One glutamate stands out on this target. It sits on a strand among mostly greasy neighbours, the only acidic residue in the patch that the binder covers. The target is an acyl-CoA thioesterase from Archaea, a member of a class of enzymes that split fatty acyl groups from coenzyme A.

Target sequence: MKGHVEIRVRYIEIDQMGVVNNVNYFRWLEEGRVELLRDLGMPLIDIERSGTILMIAETLCNYLSPARYDELLILETWISHVGNKSIRFDYRVSRKEDEKVIARAHTVHVTTDKTGKSKLIPPDLKKVLTEAME

The binder is a 66-residue helical miniprotein.

Starting design: SNEYERMQEFISKYRKLASKMRFYMMQGDKEKAVEVANQIVELAKEYGQEEFGELAMEEVEEYFNQ

Predicted starting complex, target first:
């Protein structure tokens, strides 16, 4: 299952050259991940309230083409790996108008308790993530 | 807490090795990429994060074997 989020590029997100500053891609990845989990019936806030933290171990983003003010972008998010204590999300950012790929990314997470100690992915969460995995 | 700091220590070391591993992958140097992936395996074992070592070995293998 892939999540989809539409993103309109705003003035605050661009540099003096009129191109999206790279830090904004990380905020967009988080939005995509949060919305995917919500669509799966496992909102991140509920996962956290139950005592499980998805701690980011790695974020990698490849910037393939610039994005500019007022462009409409499509962020696709999907789960590409589900371990016992680890989850990988993959991302693709494309421009809606011409379908050009703007960026590709991934994040790798370790499941921890609130003290930062790694723990097994809860069984109900693991089932949902595994069934959604692509 | 000490658990949080230990996890951040692992993550920091993992990121450095993963960058080095990917550098050798991009150079086409499978032998050195595998060597660094094995260093990640040992690091992950030390921190109880063995799945990260498995992911590293899979990444190298997939890259060179398609």
């Amino acid at each position: 299952m892939k999540g989809h989020v539409e993103i309109r590029v705003r003035y605050i997100e661009i540099d003096q050259m009129g191109v999206v500053n790279n830090v904004n891609y990380f905020r967009w990845l988080e939005e995509g991940r949060v919305e995917l989990l919500r669509d799966l019936g496992m909102p991140l806030i509920d996962i956290e309230r139950s005592g499980t933290i998805l701690m980011i171990a790695e974020t990698l983003c490849n910037y393939l083409s610039p994005a500019r003010y007022d462009e409409l972008l499509i962020l696709e998010t999907w789960i590409s790996h589900v371990g016992n204590k680890s989850i990988r999300f993959d991302y693709r950012v494309s421009r809606k108008e011409d379908e050009k790929v703007i960026a590709r990314a991934h994040t790798v997470h370790v499941t921890t308790d609130k003290t930062g100690k790694s723990k097994l992915i809860p069984p109900d969460l693991k089932k949902v993530l595994t069934e959604a995995m692509e | 807490s000490n658990e949080y700091e230990r996890m951040q220590e692992f993550i920091s070391k993992y990121r450095k090795l993963a960058s080095k591993m990917r550098f050798y992958m991009m150079q086409g140097d499978k032998e050195k990429a595998v060597e660094v992936a094995n260093q990640i395996v040992e690091l992950a074992k030390e921190y109880g994060q063995e799945e990260f070592g498995e992911l590293a070995m899979e990444e190298v293998e997939e890259y060179f074997n398609q």

The glutamate is E58. Around it, the strands offer M55, I56, A57, L60, V108 and V110, with H81 and S86 close by. Loops frame the patch, one with G83, N84 and K85, the other with T115, G116, K117 and S118. In the starting design, binder residue R22 forms a salt bridge with E58. Helix 1 also brings Y4, M7 and I11 to M55, while helix 3 brings F52 to A57, V108 and V110. Beside F52, binder residue E51 hydrogen-bonds through its side chain to S86 and to the backbone of N84, K85 and S86.

Every structure and every verdict here is computed; nothing has been tested at the bench. Each trial alters the current lead, which at first is the starting design. The heading names the substitutions, so pause there and guess before reading on.

## Trial 1: E3K/Q8N/L55E

Predicted binding is far weaker, and the starting design remains the current lead. In that lead, E3 lies near the start of helix 1 against target residues T115, G116 and K117. Q8, also on helix 1, only grazes M55, and L55 on helix 3 rests against H81. The model finds no placement of the variant that can be trusted, so there are no new contacts to compare. A likely factor is charge, since E3K sets a lysine near the target's own K117, but the three substitutions cannot be separated.

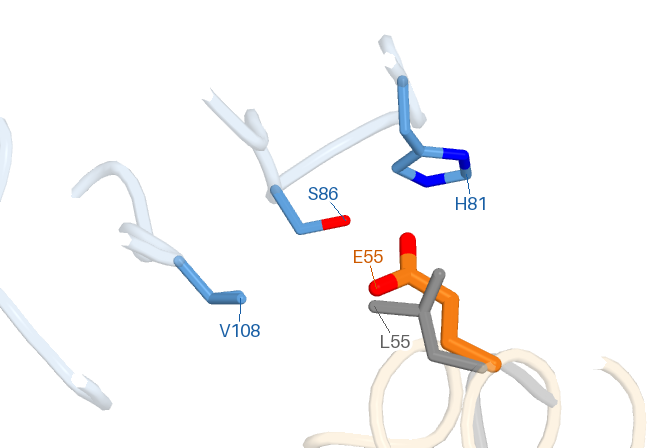
Close-up of L55E, laid onto the earlier design's pose, with the old side chain in gray, the new one in orange and target residues H81, S86 and V108 in blue. Each close-up shows one of several predicted models, with close polar atoms joined by dashes; the text goes by what most predictions agree on, which may be fewer bonds.

## Trial 2: A18L/K30E

Predicted affinity is higher, and both substitutions carry forward into a new current lead. Position 18 is on helix 1, where the alanine hardly reaches E58; the leucine rests firmly against it. Position 30, on helix 2, has no steady contact with the target before or after. Elsewhere, F52 gains S86 and Y14 loses E58. The larger side chain at 18 probably helps by covering more of the target, though K30E came along with it and its share is unknown.

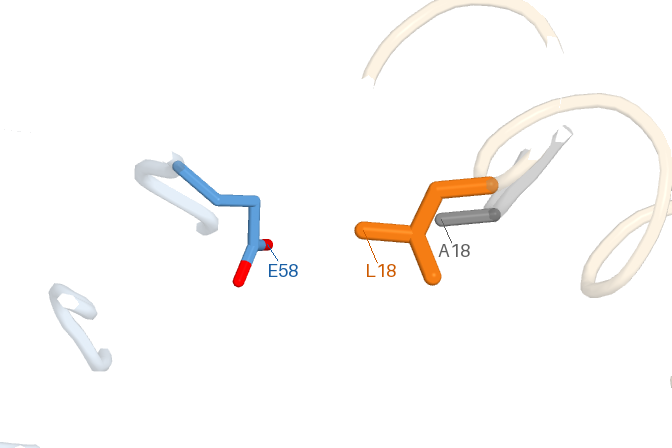
Close-up of A18L with target residue E58.

## Trial 3: S12E/M26E/E62R

Again predicted binding is stronger, and all three substitutions join the current lead. Positions 12 and 26 are on helix 1 and position 62 is on helix 3. None of them holds a steady contact with the target, either before or after. The one recorded change at the interface is a loss, as F52 no longer touches S86. The contacts therefore do not explain the gain, and nothing shows which substitution matters.

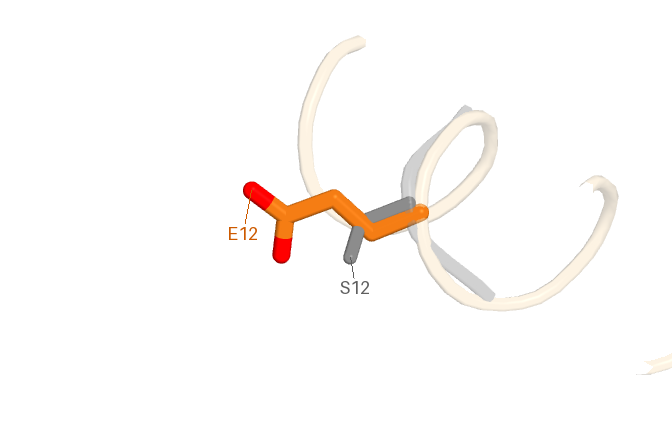
Close-up of S12E, with no target residue close enough to be drawn.

## Trial 4: F52L

This single substitution makes predicted binding far stronger, and it becomes part of the current lead. On helix 3, the phenylalanine lies against A57, V108 and V110. The leucine keeps the two valines and gives up A57. Around it, Y14 regains E58, Q49 settles against V110, and the backbone of G48 hydrogen-bonds to K85, while M7 loses S118. A plausible reading is that the smaller, still greasy leucine suits the valines and leaves its neighbours room to settle.

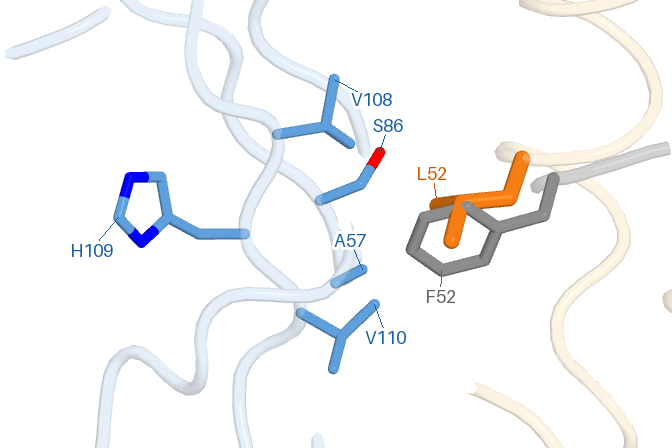
Close-up of F52L with target residues A57, S86, V108, H109 and V110.

## Trial 5: L55F

Predicted affinity is lower, so L55 stays in the current lead. In that lead, L55 sits one helical turn beyond L52 and touches both H81 and V108. The phenylalanine touches the same two residues, so the direct contacts alone do not account for the drop. The changes lie elsewhere: M7 gains S118 and E51 rests on S86, but I11 loses M55 and Y14 loses E58. The bulkier aromatic ring may fit only at the expense of helix 1.

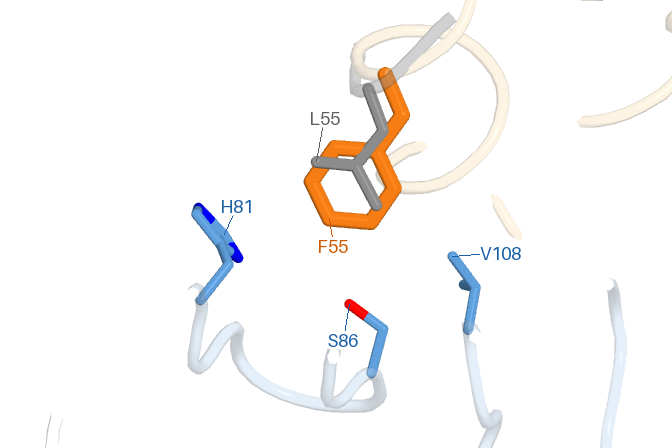
Close-up of L55F with target residues H81, S86 and V108.

## Trial 6: E3R/L55E

Predicted binding is far weaker, and the current lead is unchanged. E3 lies against G116 and K117, and L55 against H81 and V108. With both replaced, the model again offers no placement worth reading, so the new side chains cannot be assigned contacts. Arginine near K117 would set like charges close together, which may contribute. L55E is present here as it was in Trial 1, however, so neither trial isolates position 3 or position 55.

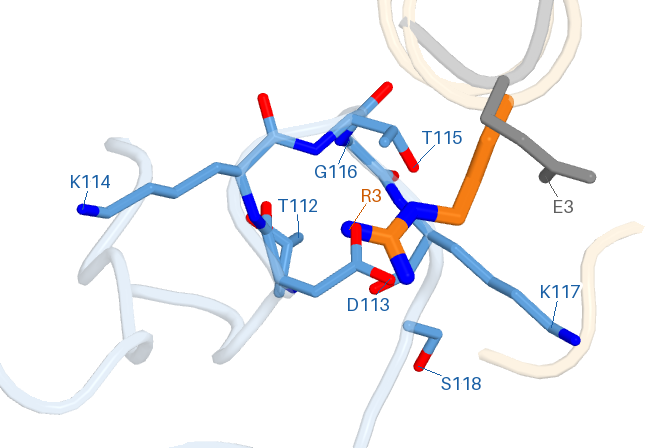
Close-up of E3R, laid onto the earlier design's pose, with target residues T112, D113, K114, T115, G116, K117 and S118.

## Trial 7: I11L

Predicted affinity is essentially unchanged, and the current lead keeps I11. This residue is in the middle of helix 1, against M55 and A57, and the leucine holds both. Y14 picks up A57 while Q49 lets go of V110. Isoleucine and leucine are equally greasy and contain the same atoms, which probably explains why the exchange costs so little and gains so little.

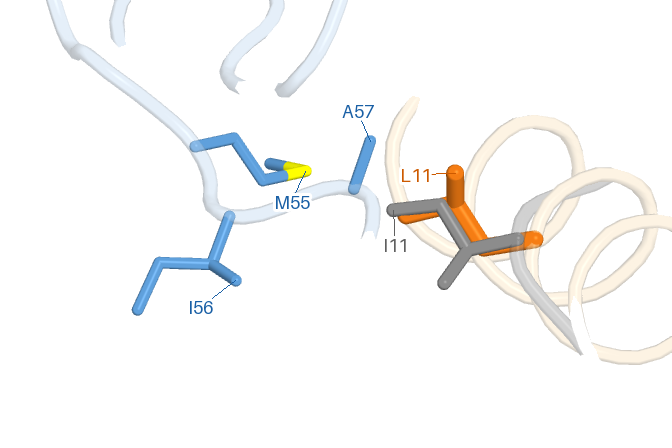
Close-up of I11L with target residues M55, I56 and A57.

## Trial 8: M7L/L55H

Together these substitutions make predicted binding far weaker, and neither is kept. M7, on helix 1, touches M55 and V110, and the leucine keeps both. At position 55 the histidine stays on H81 and gains a hydrogen bond to S86, but it loses V108. Further losses follow: I11 from M55, Y14 from E58, and the G48 backbone bond to K85. Swapping a greasy side chain for a polar one beside V108 is a reasonable suspect, though the pair was only tried together.

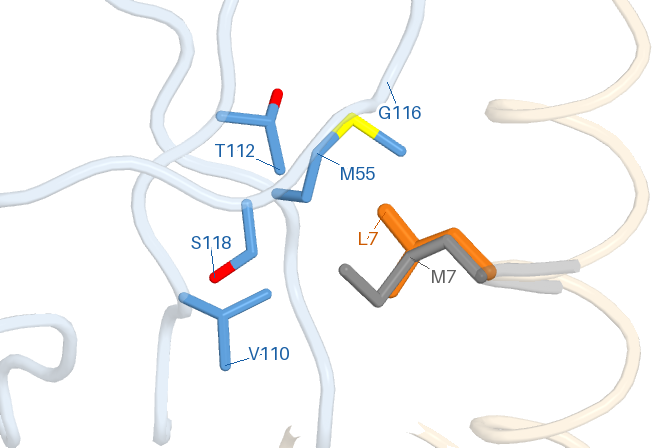
Close-up of M7L with target residues M55, V110, T112, G116 and S118.

## Trial 9: Y4I/L52Q/L55N

Here predicted affinity is far lower, and the current lead stands. Y4, near the start of helix 1, lies against M55 and shares a backbone-to-backbone hydrogen bond with T115. L52 covers V108 and V110, and L55 covers H81 and V108. No reliable placement emerges for the variant. Two of the substitutions put polar amides where leucines face valines, which probably hurts, but the trial cannot divide the blame among the three.

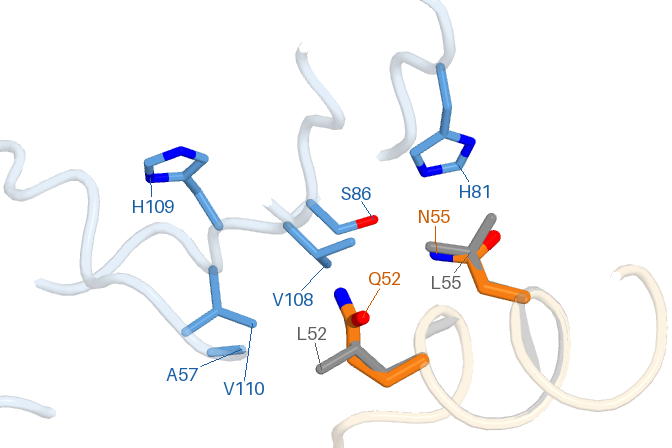
Close-up of L52Q and L55N, laid onto the earlier design's pose, with target residues A57, H81, S86, V108, H109 and V110.

## Trial 10: M7E

On its own, this substitution makes predicted binding far weaker, and M7 stays in the current lead. The methionine touches M55 and V110; the glutamate keeps M55 and loses V110. E51 gains a hydrogen bond to N84, yet Y14 drops E58 and L55 drops V108. A negative charge is likely a poor match for the greasy side chains of M55 and V110. Because nothing else was altered, the drop belongs to position 7.

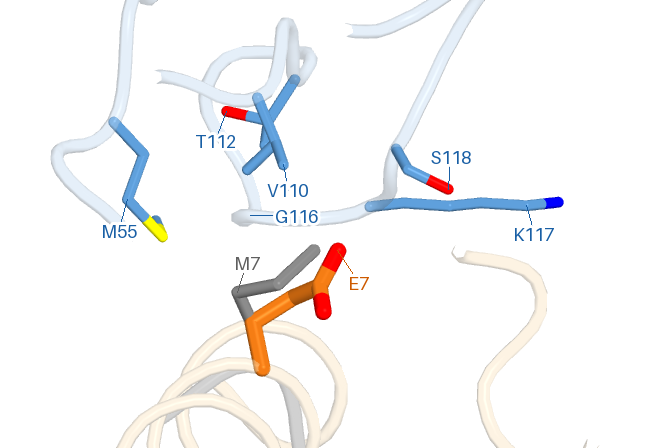
Close-up of M7E with target residues M55, V110, T112, G116, K117 and S118.

## Trial 11: Q49D/E51I/L52K

Predicted affinity falls far below that of the current lead, which is retained. These neighbours span the loop before helix 3 and the start of the helix. Q49 touches V110 and hydrogen-bonds to S118, E51 holds the G83 to S86 stretch through several hydrogen bonds, and L52 covers the valines. The variant has no dependable placement. Isoleucine's side chain cannot form hydrogen bonds, so E51I should forfeit those of E51, but the other two substitutions may matter as much.

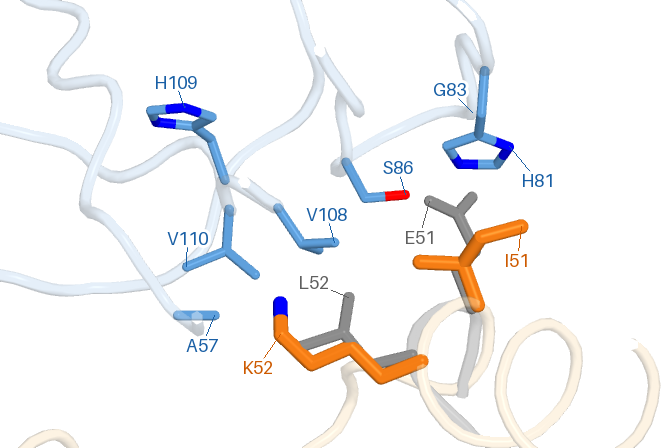
Close-up of E51I and L52K, laid onto the earlier design's pose, with target residues A57, H81, G83, S86, V108, H109 and V110.

## Trial 12: L18M/L52M

Predicted binding is weaker, and both leucines remain in the current lead. At position 18, methionine makes only marginal contact with E58, where leucine rested against it. At position 52, methionine still reaches V108 and V110. R22 gains L60, while Q49 loses V110 and L55 loses V108. Methionine is greasy too, so polarity is not the issue; its more flexible chain may simply hold these spots less well. Which position costs more is not resolved.

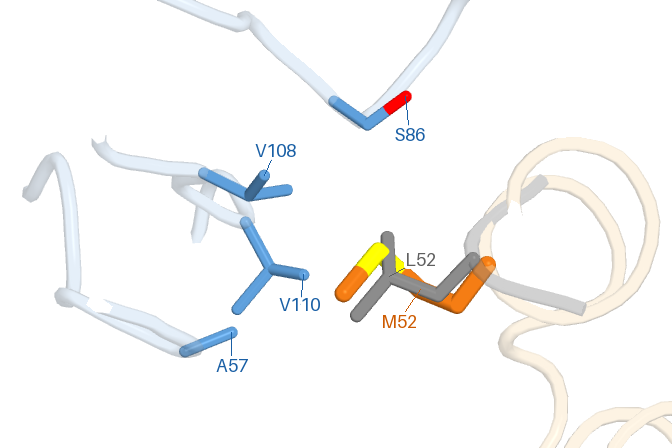
Close-up of L52M with target residues A57, S86, V108 and V110.

## Trial 13: R15Q/L55F

Predicted affinity is lower, and the current lead is unchanged. R15, on helix 1, uses its side chain to hydrogen-bond to the backbone of I56 and A57; the shorter glutamine keeps only A57. F55 touches H81, S86 and V108. I11 loses M55 and Y14 loses E58, just as they do when L55F is made alone. Since L55F alone already weakens predicted binding, the result may owe much to it, and the effect of R15Q stays uncertain.

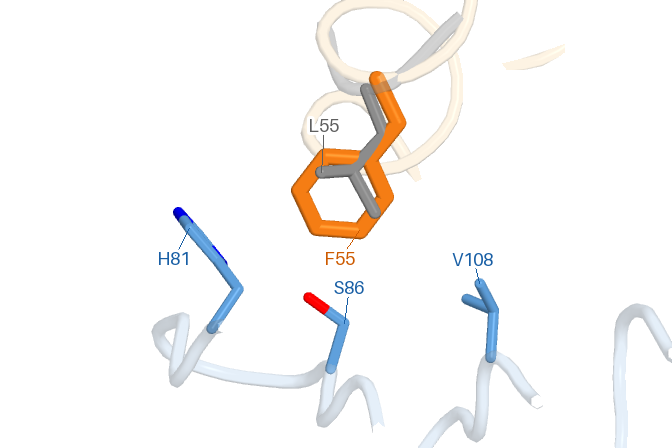
Close-up of L55F with target residues H81, S86 and V108.

## Trial 14: E51Q/L55G

This pair makes predicted binding far weaker, and the current lead holds. E51 is the residue whose side chain hydrogen-bonds along N84, K85 and S86, and L55 covers H81 and V108. The model gives no trustworthy placement for the variant. Glycine has no side chain with which to cover the target, a probable cost. Glutamine can still hydrogen-bond but lacks the negative charge, and whether that matters cannot be told from this pair.

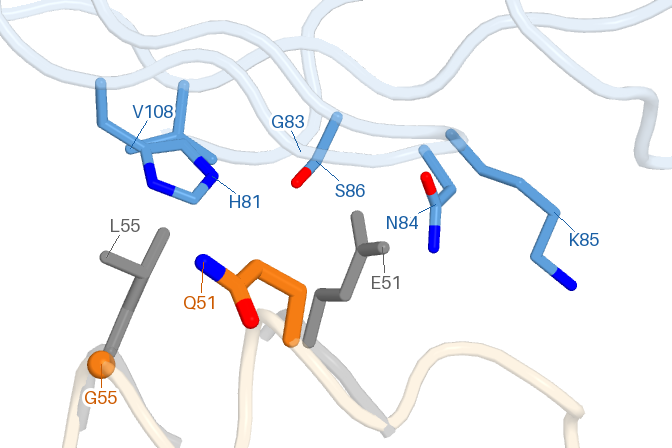
Close-up of E51Q and L55G, laid onto the earlier design's pose, with target residues H81, G83, N84, K85, S86 and V108.

## Trial 15: L18I/L55A

Predicted binding is weaker, and neither substitution is adopted. I18 loses its steady hold on E58, and A55 loses both H81 and V108. M7 gains S118, but I11 leaves M55 and Y14 leaves E58. Alanine is probably too small to fill leucine's place at position 55. With both positions losing contact, the cost cannot be split between them.

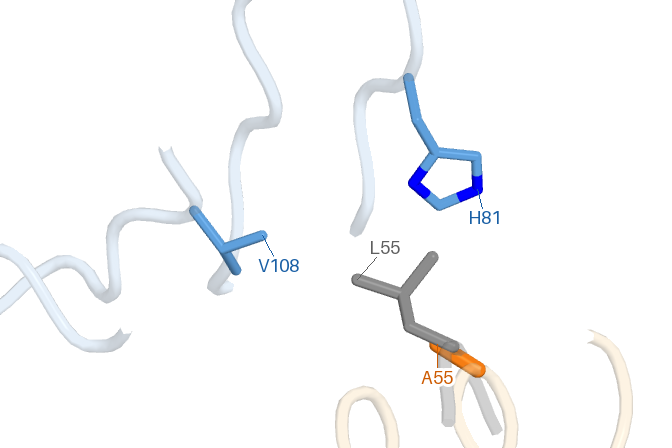
Close-up of L55A with target residues H81 and V108.

## Trial 16: R15L/L55K

Predicted affinity is far lower, and the current lead survives. R15 hydrogen-bonds to the backbone of I56 and A57, and L55 rests on H81 and V108. No placement of the variant is reliable enough to show what replaces those contacts. Leucine's side chain cannot form hydrogen bonds, so R15L should give up what the arginine provides, while L55K brings a charge to a greasy position. Either could be responsible, or both.

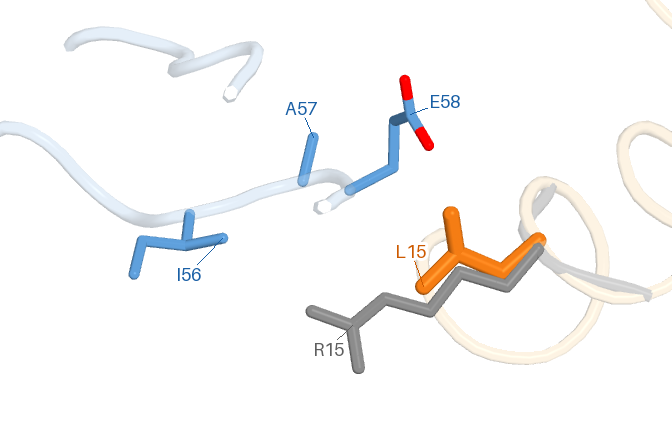
Close-up of R15L, laid onto the earlier design's pose, with target residues I56, A57 and E58.

## The best design and what the target wants

The overall best is the lead formed in Trial 4. It carries S12E, A18L, M26E, K30E, F52L and E62R, and its predicted binding is far stronger than that of the starting design.

Final design: SNEYERMQEFIEKYRKLLSKMRFYMEQGDEEKAVEVANQIVELAKEYGQEELGELAMEEVERYFNQ

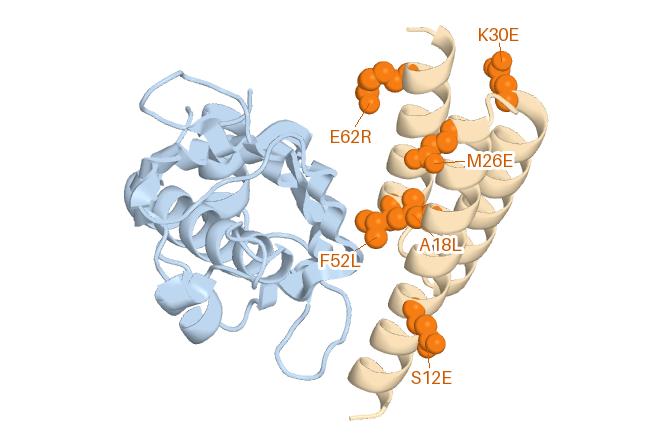
The whole final complex, with the target in pale blue, the binder in pale orange and the side chains that differ from the start as orange spheres.

The predictions favor a greasy face on the binder, ringed by well-placed polar groups. The clearest evidence comes from substitutions made alone. Position 52 prefers leucine to phenylalanine against V108 and V110. Position 7 needs a greasy side chain near M55 and V110, and glutamate there is heavily penalized. Position 11 accepts isoleucine or leucine equally. Position 55 favors leucine over phenylalanine.

Other lessons are less certain because the substitutions came in groups. No replacement at position 55 helps, whether charged, polar, small or aromatic, but only phenylalanine was tested alone. At position 18, leucine arrives with a gain, and methionine and isoleucine both appear in weaker variants. Keeping E51 for the N84 to S86 stretch, R15 for the backbone of I56 and A57, and E3 near K117 is sensible, though no trial isolates any of them. R22, the salt-bridge partner of E58, was never varied, so its importance is inferred from charge alone.

What to avoid, then, is charge in the greasy centre, and bulk or loss of bulk where a leucine already fits. Away from the interface, the charged residues at 12, 26, 30 and 62 accompany gains that the contacts do not explain, so they are better treated as an open question than as a rule.